Substitutions in a minibinder against an aldolase

The target is 4-hydroxy-4-methyl-2-oxoglutarate aldolase, an enzyme that cleaves a carbon-carbon bond to release pyruvate. The site of interest is made up of a short helical stretch and neighboring loops.

The target sequence is: MTVSTADLWDERGPELESIALNFGDFGAKDSFSGPARTVRCYQDNALAKSTLSQPSDGAVLIIDGGGSIATALMGDMIAELAVSNGWAGVVINGAVRDRVALSSMGLGIKALASNPRKSAKTGEGELDVTLEIGGATIRPGAMVFADPDGVVVEK

The binder begins as this 93-residue design: GYSLVVGKDVVMVLYRKPGETGMKALKYFELEEPEDVIKAIGYLEKIARIAKKNGLKIENLDEQMNKLINLFKDEKIKELLKDAKEKMKKILQ

This is the structural model for those sequences.
Amino acid sequence: MTVSTADLWDERGPELESIALNFGDFGAKDSFSGPARTVRCYQDNALAKSTLSQPSDGAVLIIDGGGSIATALMGDMIAELAVSNGWAGVVINGAVRDRVALSSMGLGIKALASNPRKSAKTGEGELDVTLEIGGATIRPGAMVFADPDGVVVEK
Amino acid sequence: GYSLVVGKDVVMVLYRKPGETGMKALKYFELEEPEDVIKAIGYLEKIARIAKKNGLKIENLDEQMNKLINLFKDEKIKELLKDAKEKMKKILQ
């Protein structure tokens, strides 16, 4: 049984930050947790793809796409890489595509929207940097907890 | 220092400033054709020379190059990659 993020907040709130974004759940798992890895990118998914192509040992990748929903940062092929490499989930400040395929994958997927338009793959971005999204500071290695109510991260 | 990230069909080269945890992406290759592999090798050898000149390392070089070698069945491609790995290691010594 997974502890809800609301209960976690009531118990440990001073140690947590909440990501104040209107996430939807696009994967088969609407509850997931793991240590953070981070990517900052803008309408370019090469770094996210490369990162999810690595074994994770149950990590959660936080992708700060700047809030752009104009292009998708992840579709079914990249999500399959995440599953096969043991990622617990992906939290995307941005959009996804292939939502029917994504909905059956054994992966947690938080994102703002879906958009069929794919992102570029020029390779720009930053890996494992501290992110500032939704009023929360997300440091690489910090534990992430997600469920239908939202996403919280350890300080 | 420099770092490589090798996936199913990709190579990403990253750079980390001293004292920082985060890395900036420098170059990305999708390895669809043998020509792509040759281009990636050329860039990787260039990075090795730059790293040597500046007293920097390429993190996890052996591990990532071995992953890259293992992505291919073509023995000629594997040998090119093995030769590139050894050349990079020699440059960095």

All structures and effects on binding here are computed predictions, not measurements. Each variant is built on the current lead, the best design so far, and compared with it. Substitutions always refer to the binder.

How does M12S fare against the starting design? It is predicted to fare better. M12, on the binder's second strand, rests against A46, L47 and S50 of the target helix, whereas serine makes a hydrogen bond to S50. Elsewhere, binder Y28 gains contact with target T122, and binder E30 loses its salt bridge to target K49. A small polar group may suit the hydroxyl of S50 better than a long, oily chain does. M12S is carried forward.

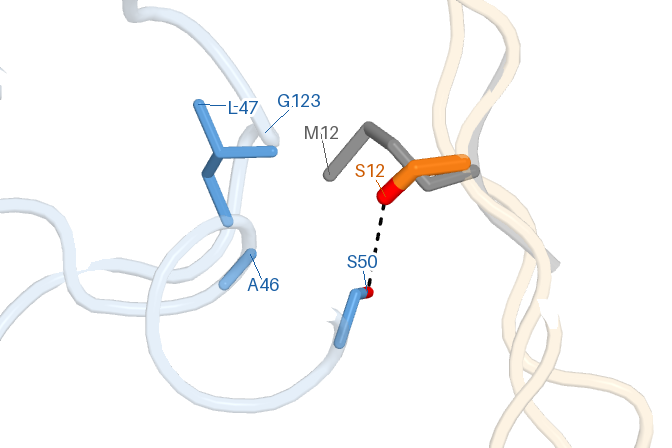
M12S beside target A46, L47, S50 and G123, with the old side chain gray, the new one orange and the target's residues blue. Throughout, dashed lines are the polar contacts of just the one model drawn; some don't hold up in repeat predictions, and the text doesn't count them.

Does Y28V lose affinity? Yes, the predicted loss is large. On the binder's third strand, Y28 spans target A46, T122 and G123, and valine keeps only A46 and G123. Binder A25 meets target L47 and the E30 salt bridge returns, while binder V5 leaves target S50. Valine is probably too short to fill the space between the target's helix and loop.

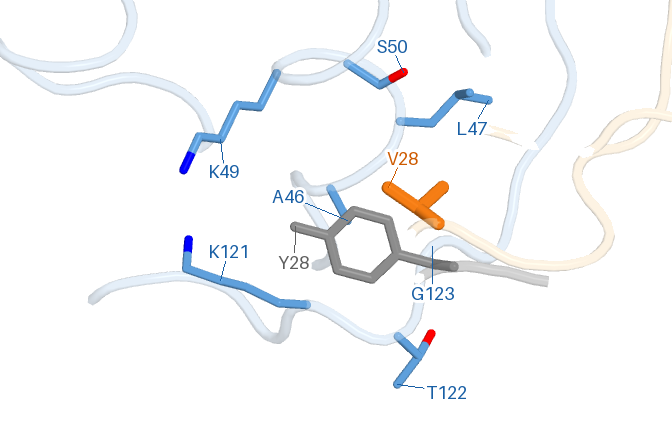
Y28V with target residues including A46, T122 and G123.

Would you expect K67L to help the binder engage the target? Yes, it is predicted to help. K67, on the binder's second helix, hydrogen-bonds to the backbone of target S53, while leucine only grazes target Q54. These contacts do not explain the gain. K67L joins M12S in the current lead.

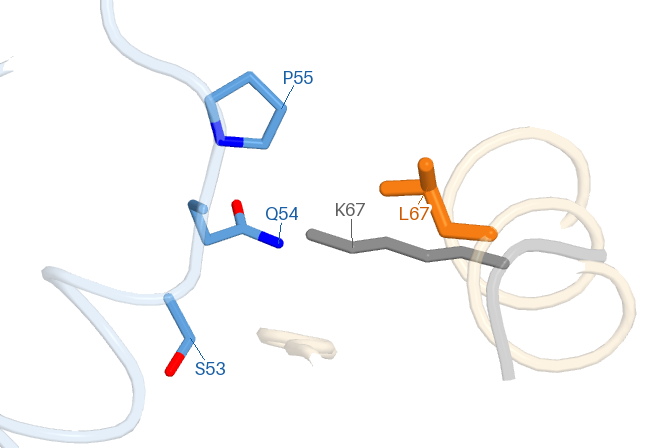
K67L near target S53, Q54 and P55.

How does E30W compare with the current lead? It fares far worse in the prediction. In the current lead, E30 on the third strand again forms a salt bridge with target K49. Tryptophan lies against that lysine instead, and binder K24 picks up contact with target E126. A bulky, neutral ring seems a poor exchange for a complementary charge.

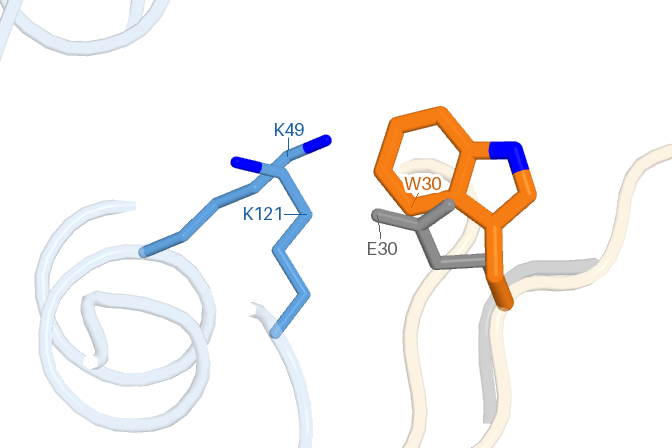
E30W with target K49 and K121.

Does Y28R cost the binder affinity? Yes, predicted affinity falls sharply. The tyrosine now sits against target A46, K121 and G123, but with arginine the binder cannot be placed reliably, so there are no new contacts to interpret. Losing the flat ring and bringing a positive charge near target K121 could both contribute.

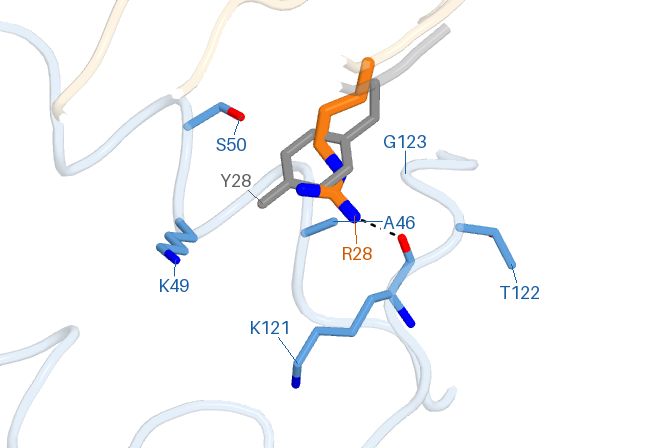
Y28R with target residues including A46, K49, K121 and G123.

Should V10L improve engagement? No, modelled engagement is about the same. Valine and leaucine at this second-strand position both lean on target K49 and S50. The spot appears to accept a slightly larger hydrophobic side chain without rewarding it, and the current lead keeps V10.

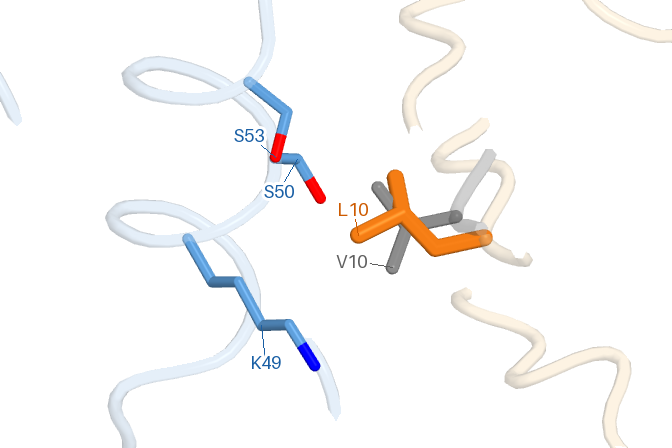
V10L next to target K49, S50 and S53.

How does V6H fare against the target? It is predicted to do worse. V6, on the binder's first strand, hydrogen-bonds through its backbone to target Q54, and histidine preserves that bond. However, binder Q64 loses its own hydrogen bond to Q54, so the larger side chain may disturb the arrangement around this glutamine.

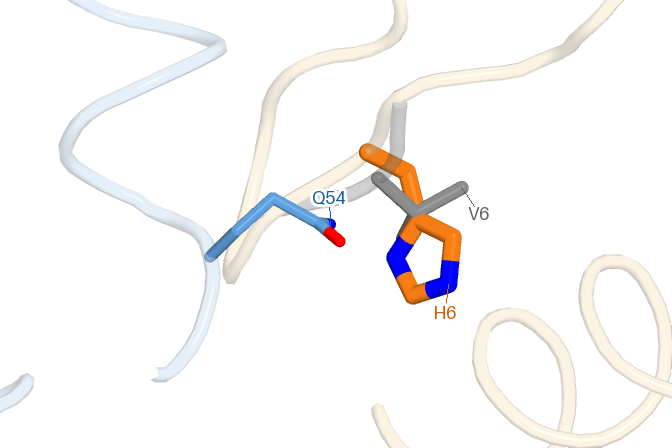
V6H beside target Q54.

Does V5M give up affinity? No, predicted affinity is roughly preserved. V5, on the binder's first strand, touches target S50 and Q54, and methionine extends that reach to T51 and L127. Binder Q64 again loses its hydrogen bond to target Q54, which perhaps offsets the added packing. The current lead is unchanged.

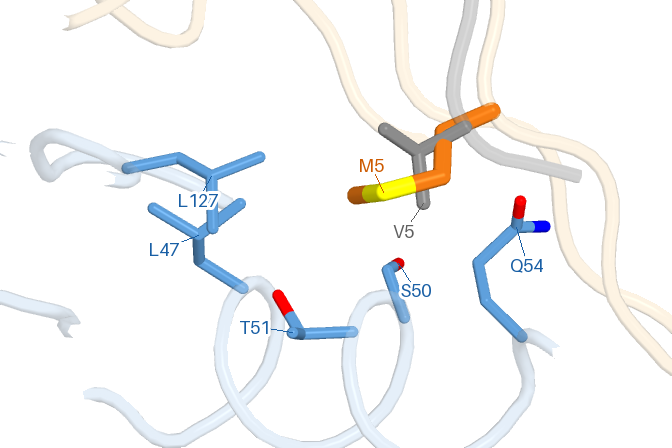
V5M among target L47, S50, T51, Q54 and L127.

Would D9P help the binder engage? No, it is expected to hinder engagement severely. D9 sits in the binder loop between the first two strands and forms a salt bridge with target K49, while proline makes no lasting contact. Besides removing the charge, proline restricts the backbone and may distort the turn.

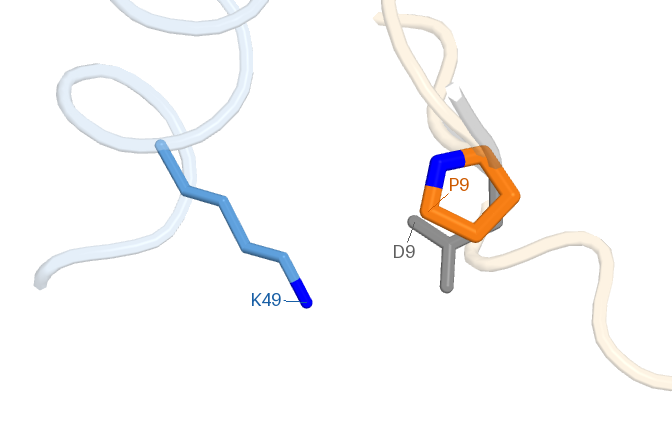
D9P with target K49.

How does T21K measure up to the current lead? The two are predicted to fare about equally. This binder loop position only brushes target D128, as either threonine or lysine. No salt bridge forms, which suggests that an opposite charge does little merely by being nearby. T21 stays.

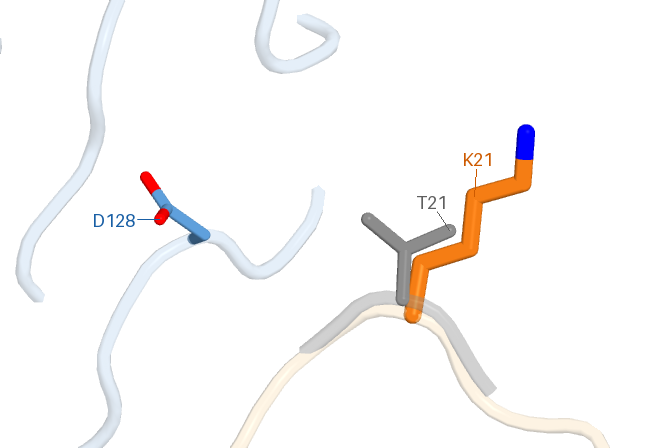
T21K near target D128.

Is affinity lost with M23N? Yes, computed affinity drops. M23, in a binder loop, holds target L127 through both a backbone-to-backbone hydrogen bond and side-chain packing. Asparagine keeps the bond but loses the packing, as might be expected of a shorter, polar group beside a leucine. The backbone hydrogen bonds from binder G22 to target D128 and from binder V6 to target Q54 also disappear.

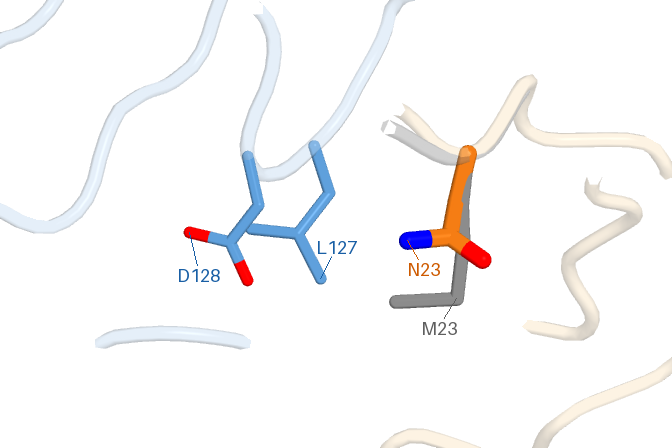
M23N with target L127 and D128.

Would you expect D9M to aid engagement? No, it is predicted to hinder it. Methionine cannot reproduce the aspartate's salt bridge to target K49 and finds no stable contact of its own. The setback is smaller than with proline, consistent with both losing the charge pair and proline adding backbone strain.

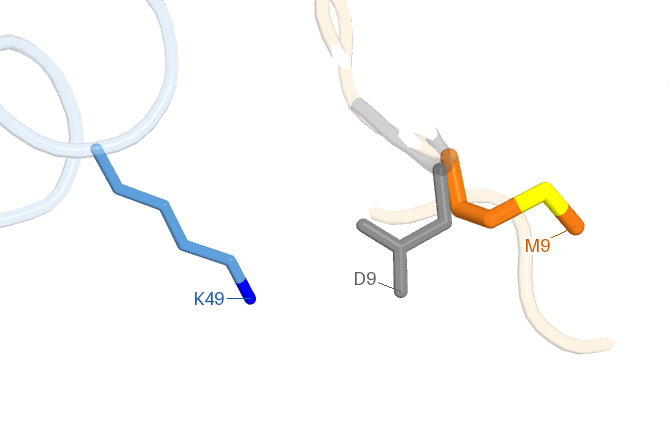
D9M with target K49.

How does Y28V fare now that the current lead includes K67L? It is predicted to fare worse, though by a smaller margin than before. Valine again retains target A46 and G123, but lacks the tyrosine's contact with K121. Binder E30 now touches that lysine, apparently without making up for the missing ring.

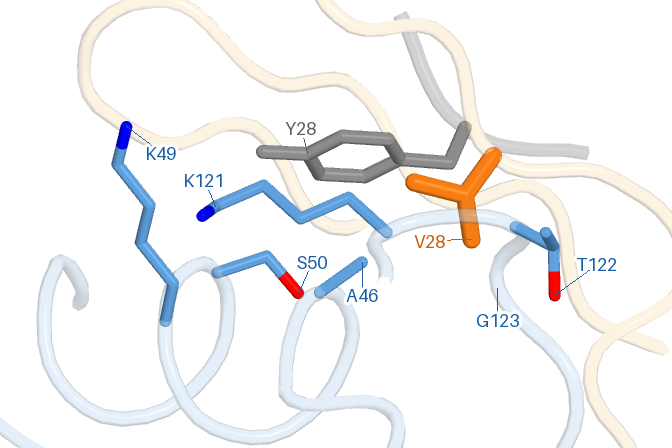
Y28V with target residues including A46, K121 and G123.

Does A25I lose affinity? Yes, a great deal in the prediction. A25, on the binder's third strand, makes a backbone-to-backbone hydrogen bond with target G125. Isoleucine trades that bond for packing against target L47 and G123. Binder G22 also loses its bond to target D128, and binder Y28 leaves G123. The branched side chain probably wedges the two backbones apart.

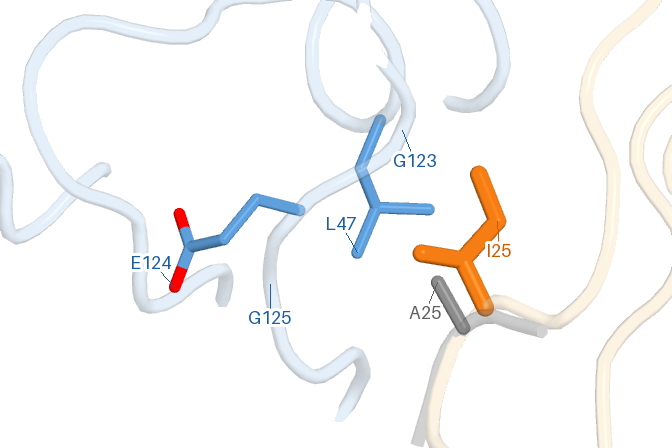
A25I beside target L47, G123, E124 and G125.

Should D9K help the binder engage? No, modelled engagement is weaker. The salt bridge to target K49 is gone, the new lysine settles on no partner, and binder V10 also loses touch with K49. Repulsion between the lysines is plausible, though neutral methionine is also a setback, so losing the acid may be explanation enough.

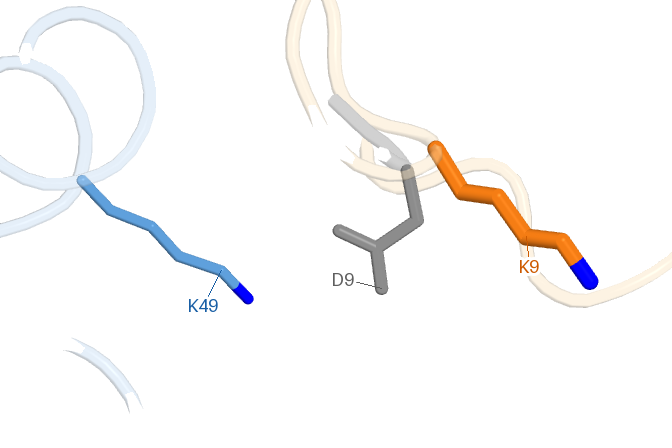
D9K with target K49.

How does V6S compare with the current lead? It is predicted to fare better. Serine gives up the backbone hydrogen bond to target Q54 and only skims S53 and Q54, so the contacts offer no clear reason. Since histidine keeps that bond and does worse, the bond alone does not seem to decide the outcome here. V6S is carried forward.

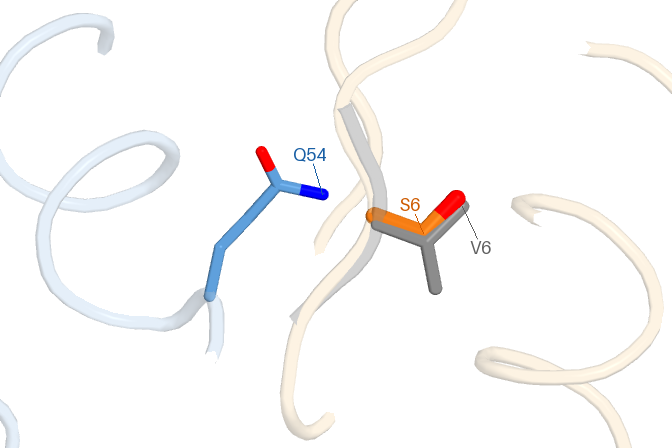
V6S beside target Q54.

Does V11A cost affinity? Yes, the predicted loss is large. V11, on the binder's second strand, has only marginal contact with target S50, yet the alanine variant yields no trustworthy bound arrangement. Direct contact does not account for this. Valine favors strands and may help hold the binder's sheet in shape.

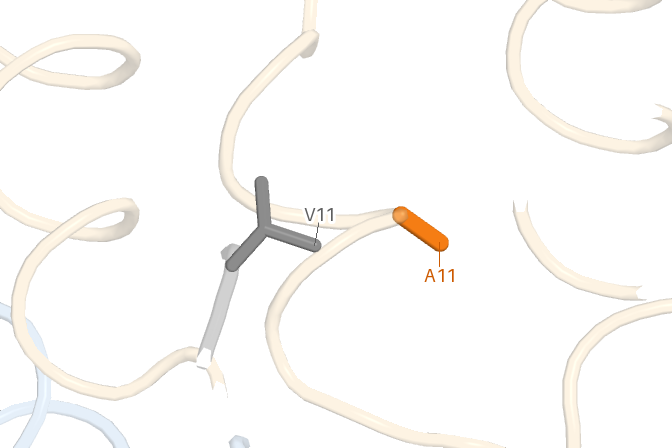
V11A, with the variant laid onto the earlier design's pose and no target residue close enough to draw.

The best design overall is M12S/K67L/V6S, which is predicted to bind far better than the start and has a confidently modelled interface.

Its sequence is: GYSLVSGKDVVSVLYRKPGETGMKALKYFELEEPEDVIKAIGYLEKIARIAKKNGLKIENLDEQMNLLINLFKDEKIKELLKDAKEKMKKILQ

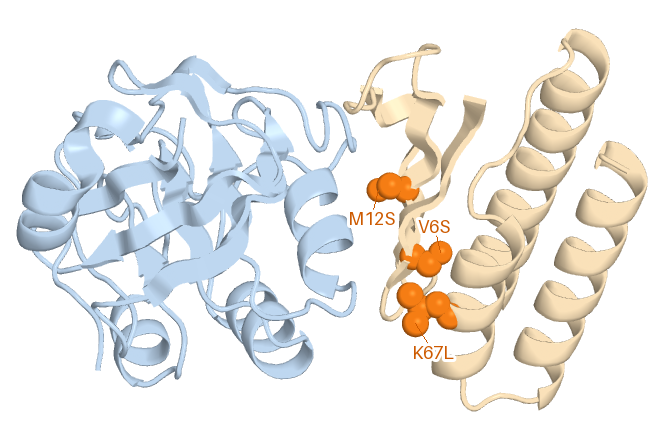
The final complex, with the target pale blue, the binder pale orange and the side chains of M12S/K67L/V6S as orange spheres.

Along the target helix, the predictions favor a binder with serine at position 12 to hydrogen-bond with target S50, and hydrophobic side chains at 5 and 10, where valine is enough. Around target Q54 and P55, they favor serine at binder position 6 and leucine at 67. In the final model, that leucine rests on P55 while binder Q64 hydrogen-bonds to Q54. Near target K49, they prefer acids at binder positions 9 and 30, although of these only E30 shows the salt bridge in the final model.

Along the target loop from K121 to D128, the predictions favor close backbone pairing through binder G22, M23 and A25, hydrophobic side chains at 14 and 23 against target L127, and a tyrosine at 28 reaching from helix to loop. They argue against bulk at binder position 25, a short polar group at 23, histidine at 6, replacing the ring at 28 or either acid, and trimming V11, however little it touches the target.